How does a protein grip a surface where greasy side chains lie right beside charged ones? Covering the first sheds water favorably, while covering the second is costly unless they find polar partners. That was the problem posed by the helices and short strand of this site, on a RelE/ParE family toxin from a type II toxin-antitoxin system of Nostoc sp.

The target sequence: MRLVFLELAVSDLASIRDYIGNANPSAAREVATRLQQIIKKLLVMPNIGKPGRVFGTRELVTPPIGKTVYVVVYGVQDTHLEILRILPGMRDIDRILDEADIDQE

The starting binder, a nanobody: DVQLVESGGGLVQPGGSLRLSCAASGRTLRHYNLGWFRQAPGKAREFVVAISYSGSTKDAVSLEGRFTISRDNAKNTVYLQINSLRPEDTAVYYCASGVLLGDDDDYSIDDFSYWGQGTLVTVSS

Folding the sequences together gives this model.
Amino acid sequence: MRLVFLELAVSDLASIRDYIGNANPSAAREVATRLQQIIKKLLVMPNIGKPGRVFGTRELVTPPIGKTVYVVVYGVQDTHLEILRILPGMRDIDRILDEADIDQE
Amino acid sequence: DVQLVESGGGLVQPGGSLRLSCAASGRTLRHYNLGWFRQAPGKAREFVVAISYSGSTKDAVSLEGRFTISRDNAKNTVYLQINSLRPEDTAVYYCASGVLLGDDDDYSIDDFSYWGQGTLVTVSS
Repeated sequence: MRLVFLELAVSDLASIRDYIGNANPSAAREVATRLQQIIKKLLVMPNIGKPGRVFGTRELVTPPIGKTVYVVVYGVQDTHLEILRILPGMRDIDRILDEADIDQE
Repeated sequence: DVQLVESGGGLVQPGGSLRLSCAASGRTLRHYNLGWFRQAPGKAREFVVAISYSGSTKDAVSLEGRFTISRDNAKNTVYLQINSLRPEDTAVYYCASGVLLGDDDDYSIDDFSYWGQGTLVTVSS
């Protein structure tokens, strides 16, 4: 199974790296490494996340990395795993996803 | 999608040098790690060299520093400089892009999501 990052997920990871790296470049590398290890585990075991709030997606809440958890939003396709978002998580992660998803349908 | 197209392969003599290019389209490579792999006839595809999104490089130790990667984000292009060419360097060379960083060892194929079709380098007298 091939691993694919959607453009928003690439941008999310870049933002995480930049936010941490401005103050502590070695911490940013460590967070990126841990996130990548977790995402590689998803490639092998795509069902360890829960069904996501967005239809057709799944979500994995990472163990704490430093002081922060992350929510990896992904989709499982026939030939690949798609990473849609990588969001820094707080207790309010559901609220952040709700606010991002409010389009006043 | 990212599309990658390698060029610059050909027939060269031992001891020579060659520069391969890999042009990308579809997305900018700015946030991607980039790498070169090669596959000799009858062998598995092997890691040659990579450059991270931040500019850090890692090469296969067995290649003795003869392979140098560089990137030009403005041209959306990655390069491979091959020096002191040997017959065992004969292979199809593949450009690849990915978002994951490699582990403490060499980058693996699983770290890369987009691949070119390859360019053949033949080293012979």

Residues were numbered sequentially along each chain, without an antibody scheme. Nothing was measured in a lab: the structures were predicted, and each effect was judged from the computed interface. Each mutant was built on, and compared with, the best design so far, which I'll call the working design.

The first mutant combined L100D, L101V and Y114F, for a large predicted loss. No reliable binding pose emerged. The binder's Leu100, in CDR3, had rested against the target's Leu3, Phe5, Gln36 and Lys40, while the backbone of Leu101 hydrogen-bonded to Gln36 and Tyr114 only grazed the strand. A carboxylate probably suited Leu100's greasy surroundings poorly, though the mutations weren't separated.

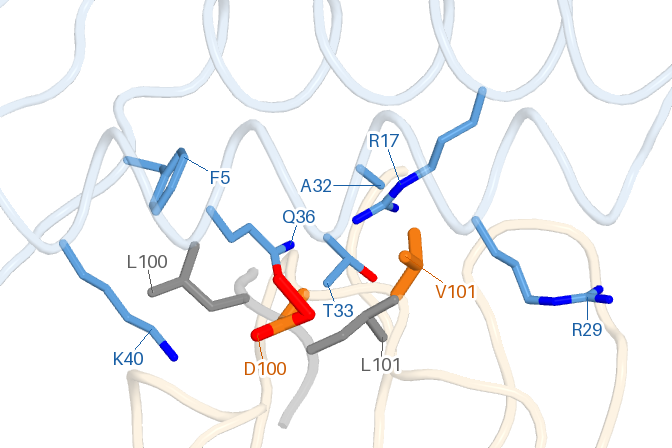
L100D and L101V near the target's Phe5, Gln36 and Lys40, with old side chains gray, new ones orange and target residues blue. Only one of the repeated predictions is pictured each time, with dashes for its possible hydrogen bonds; the description keeps to bonds found in a majority of the models.

H31K, Y53W and V99M together gave a predicted gain. In CDR1, His31 had touched only the target's Ala14; lysine also reached Val10 and hydrogen-bonded to Ser11 and, through its backbone, to Arg17. In CDR2, Trp53 gave up tyrosine's hydrogen bond to Arg17 but lay against both Arg17 and Ala28. In CDR3, Met99 extended valine's contact with Phe5 to Val10 and Leu13. The binder's Arg30 also gained a salt bridge to Asp18. Longer side chains seemed to cover the site better, and all three were carried forward.

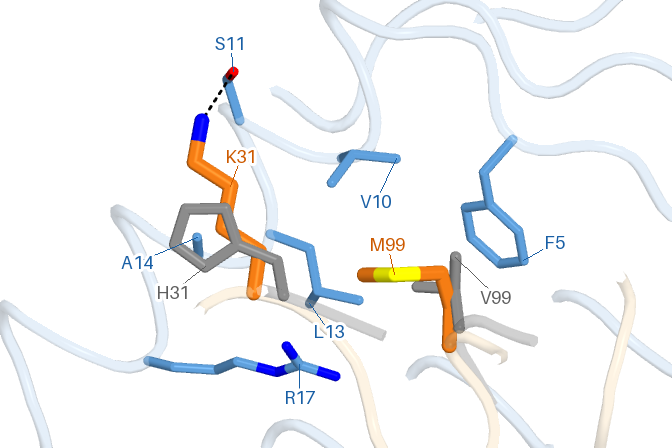
V99M and H31K with the target's Phe5, Val10, Ser11, Leu13, Ala14 and Arg17.

With W53L alone came a large predicted loss. The binder could no longer be placed with confidence. Leucine is hydrophobic too, so the likely missing ingredient was a broad aromatic face, which tyrosine and tryptophan could both lay against the target's Arg17.

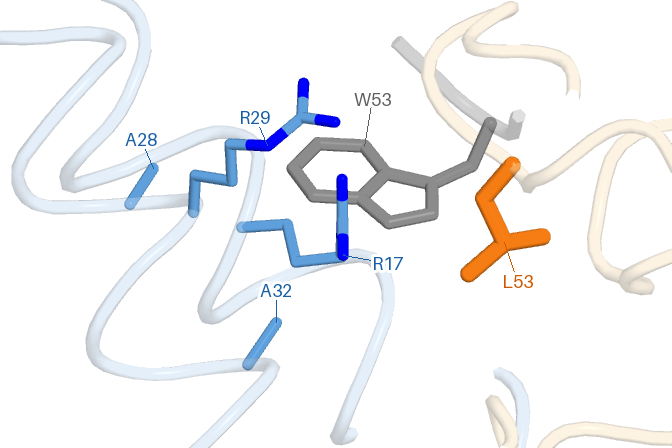
W53L beside the target's Arg17, Ala28, Arg29 and Ala32.

K31T produced a predicted loss. Threonine kept the contact with the target's Ala14 and the backbone bond to Arg17, but lost Val10 and Ser11. Reach apparently mattered: lysine offers a long hydrocarbon stem with a polar tip.

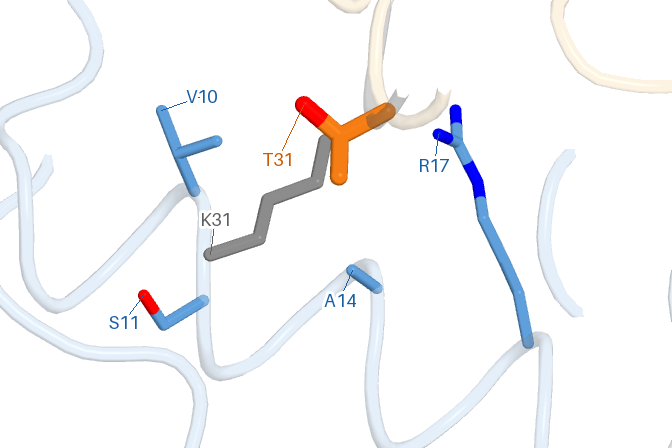
K31T facing the target's Val10, Ser11, Ala14 and Arg17.

Combining W53E, M99Y and L100T led to a large predicted loss, with no dependable pose. Glutamate removed the ring from the target's Arg17, tyrosine replaced a flexible chain beside Phe5, Val10 and Leu13, and threonine offered less hydrocarbon to Leu3 and Phe5. Any of these could have been responsible.

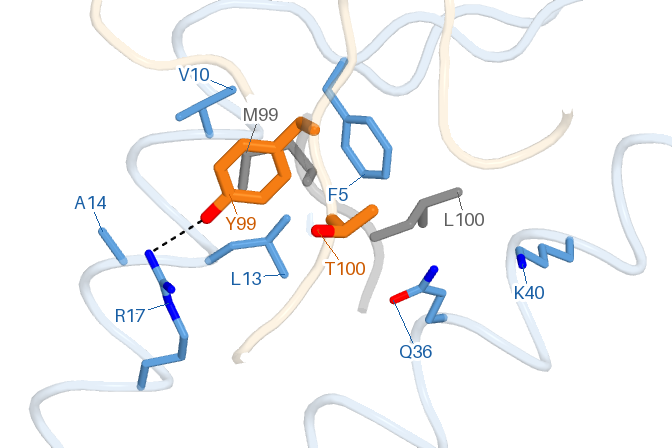
M99Y and L100T near the target's Phe5, Val10, Leu13, Gln36 and Lys40.

For K31W, Y32N and D105A, the result was a large predicted loss. The binder's Lys31 and Tyr32 had both covered the target's Val10, whereas Asp105 had no stable partner. Without a credible pose, I could only suspect the CDR1 changes, one adding bulk and the other removing a ring.

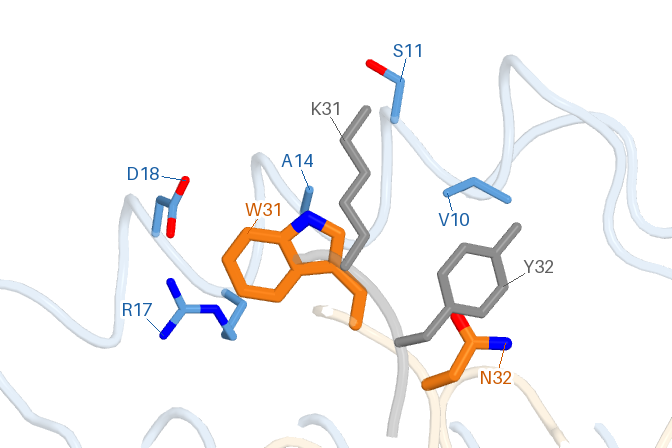
K31W and Y32N around the target's Val10, Ser11, Ala14 and Arg17.

The mutant carrying K31N, W53E and S56Y showed a large predicted loss, and its placement was uncertain. It shortened the binder's Lys31, removed Trp53's ring and enlarged Ser56, which had just brushed the target's Arg29. Glutamate might look a natural partner for the nearby arginines, but it didn't rescue this combination.

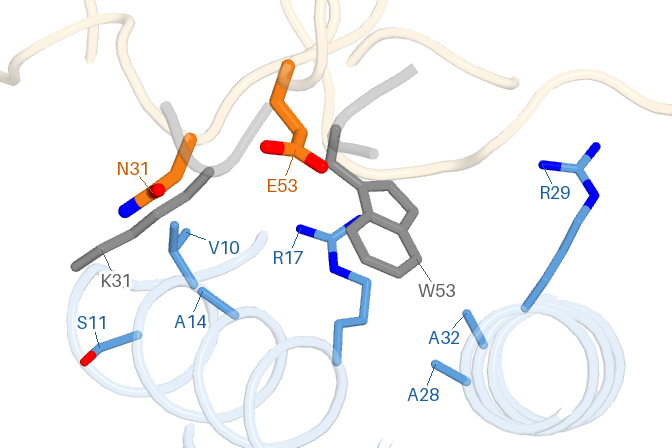
K31N and W53E with the target's Val10, Ser11, Ala14, Arg17 and Ala28.

R27K, Y32F and D105E amounted to a predicted loss. In CDR1, Lys27 formed a salt bridge with the target's Glu7, which arginine had simply leaned on. But Phe32 no longer held tyrosine's contact with Val10, and position 105 remained unengaged. A new salt bridge didn't guarantee a better interface.

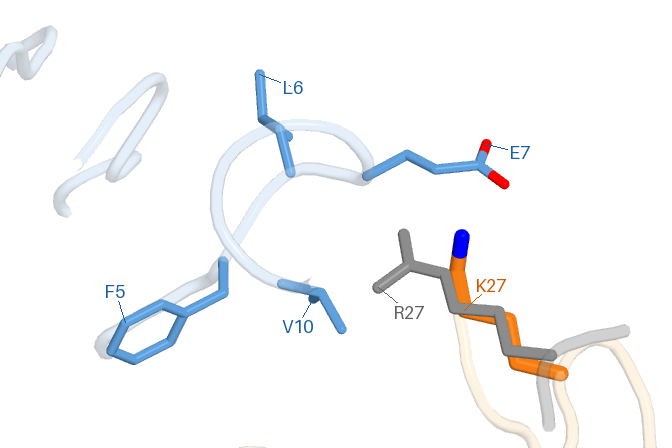
R27K near the target's Phe5, Leu6, Glu7 and Val10.

A large predicted loss followed R30V, W53M and M99Q, and no convincing complex formed. Valine couldn't replace Arg30's salt bridge to the target's Asp18, methionine brought no ring to Arg17, and glutamine put a polar amide where Met99 had met hydrophobic residues. Each was a plausible cause.

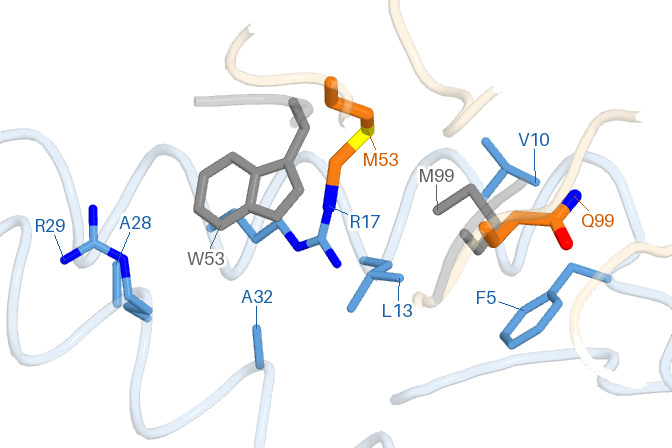
M99Q and W53M among the target's Phe5, Val10, Leu13, Arg17 and Ala28.

K31S, Y32F and D105S brought a large predicted loss. Ser31 kept only the backbone bond to the target's Arg17, and the binder's Arg30 lost Asp18. Phe32 did touch Val10 this time, and CDR3's bonding to Gln36 rearranged, with Ser105 joining in. As with threonine, the short side chain at 31 may have loosened CDR1's hold.

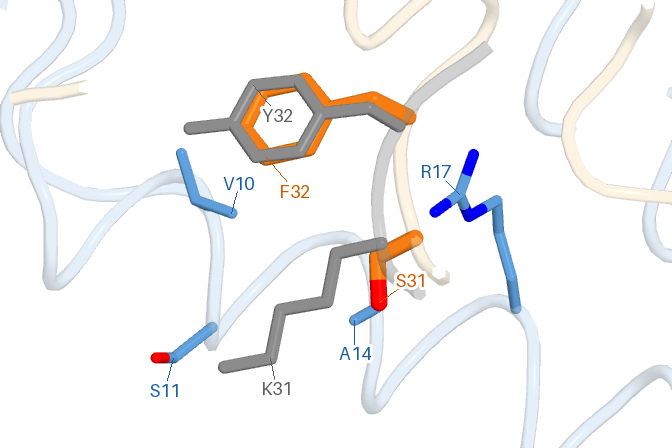
K31S and Y32F beside the target's Val10, Ser11, Ala14 and Arg17.

R27L, G102Q and S113Q delivered a large predicted gain. Leu27 let go of the target's Glu7, and Gln102 only skimmed Arg29. Gln113, where serine had hardly reached Leu3, hydrogen-bonded to the backbone of Phe5; an amide suits the exposed backbone of a strand. Meanwhile the binder's Trp53 settled against Arg29, and Ser54 and Ser56 hydrogen-bonded to it, although Asp111 lost its salt bridge to Lys40. The credit couldn't be divided, and this mutant became the working design.

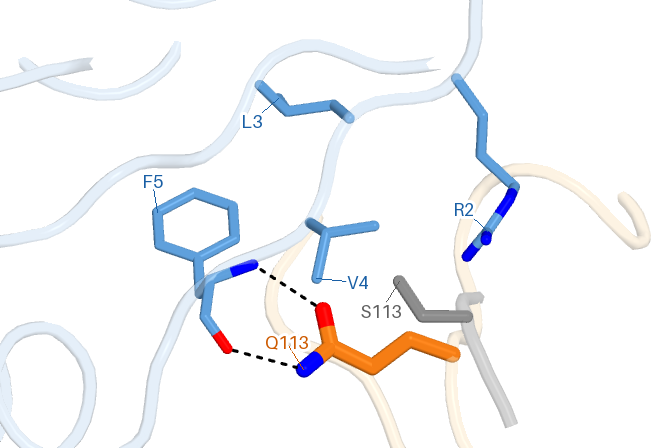
S113Q alongside the target's Arg2, Leu3, Val4 and Phe5.

R30A, L101I and D103T registered a predicted loss. Ile101 preserved the backbone bond to the target's Gln36, but Ala30 gave up the salt bridge to Asp18, and Thr103 gave up the one that Asp103 by then made with Arg29. The binder's Ser54 and Ser56 also lost their bonds to Arg29. Removing complementary charges was the likeliest explanation.

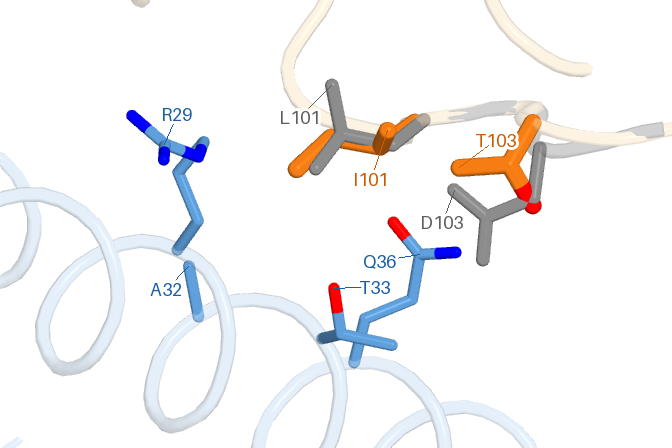
L101I and D103T next to the target's Arg29, Ala32, Thr33 and Gln36.

L101F, on its own, yielded a predicted gain. Leucine's steady contribution had been its backbone bond to the target's Gln36. Phenylalanine kept that and spread across Arg29, Ala32, Thr33 and Gln36, presumably because a flat ring could cover this face of the helix. It was carried forward.

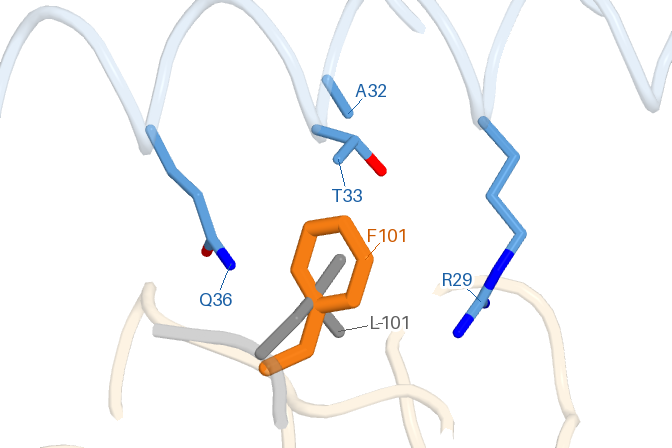
L101F against the target's Arg29, Ala32, Thr33 and Gln36.

W53L, tried in this new background, meant a large predicted loss. Trp53 had come to span the target's Arg17, Ala28, Arg29 and Ala32, and leucine again left no trustworthy pose. The improvements elsewhere apparently couldn't substitute for that ring.

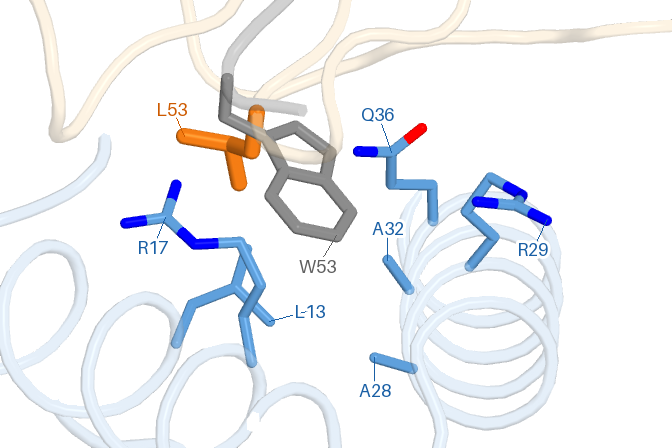
W53L amid the target's Arg17, Ala28, Arg29 and Ala32.

The single mutation D111Q caused a large predicted loss. The binder's Asp111 had only a faint contact with the target's Lys40, and glutamine made no lasting one, yet Ser52, Ser54 and Ser56 all lost their bonds to Arg29. The local contacts didn't explain this; perhaps the aspartate shaped CDR3 or helped through longer-range attraction.

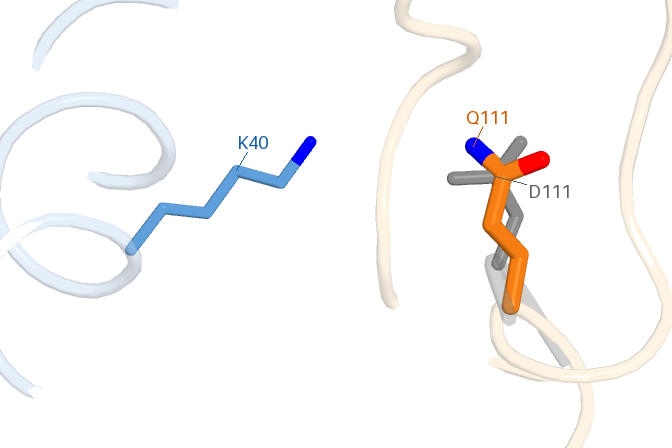
D111Q and the target's Lys40.

Y32V resulted in a large predicted loss. Where tyrosine had sat against the target's Val10, valine scarcely reached Val10 or Arg17, and the CDR2 serines again released Arg29. The tyrosine may have helped seat the whole binder, beyond making its own contact.

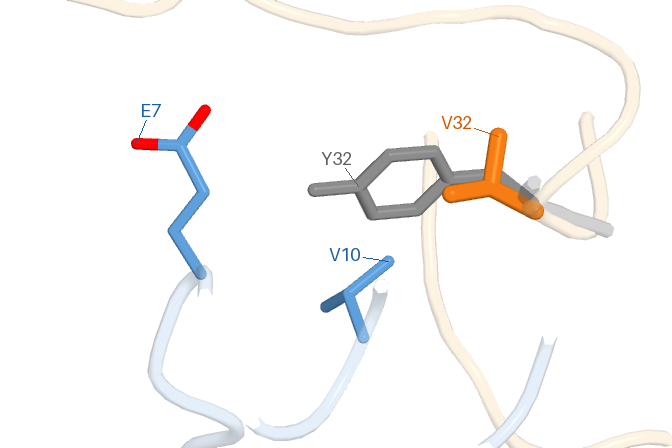
Y32V near the target's Glu7 and Val10.

The best design overall carried R27L, H31K, Y53W, V99M, L101F, G102Q and S113Q, a large predicted gain over the start, with a confidently modelled interface.

Its sequence: DVQLVESGGGLVQPGGSLRLSCAASGLTLRKYNLGWFRQAPGKAREFVVAISWSGSTKDAVSLEGRFTISRDNAKNTVYLQINSLRPEDTAVYYCASGMLFQDDDDYSIDDFQYWGQGTLVTVSS

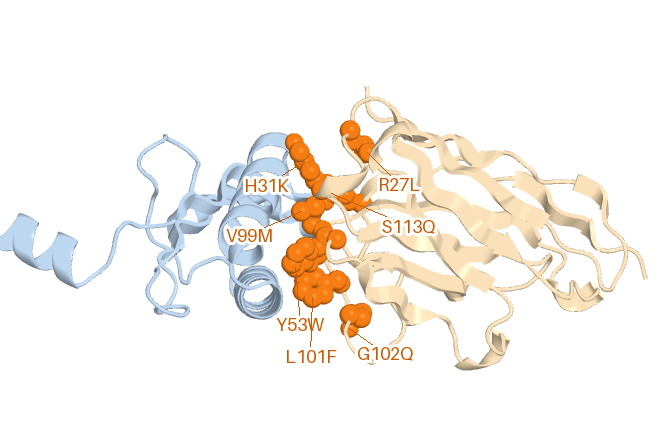
The whole final complex, with the target pale blue, the binder pale orange and side chains that differ from the start as orange spheres.

So what did this target want? The predictions favored aromatic rings at binder position 53, over the target's Arg17, Ala28, Arg29 and Ala32, and at 101, along the helix from Arg29 to Gln36. In CDR1, they favored tyrosine at 32 against Val10 and a long, polar-tipped lysine at 31 reaching Ser11. Single mutations supported those choices, along with aspartate at 111.

Other preferences rested on combined mutations and were less certain: hydrophobic Met99 and Leu100 around the target's Phe5, and Gln113 bonding to its backbone. The best model also answered the target's charges, with the binder's Arg30 opposite Asp18, and Asp103 and the serines at 52, 54 and 56 around Arg29.

The predictions argued against losing the ring at 53, shrinking 31 or 32, and neutralizing 111, and more tentatively against polar residues at 99 and 100 or removing the charges at 30 and 103. They favored covering the greasy surface broadly while keeping partners for the charges beside it.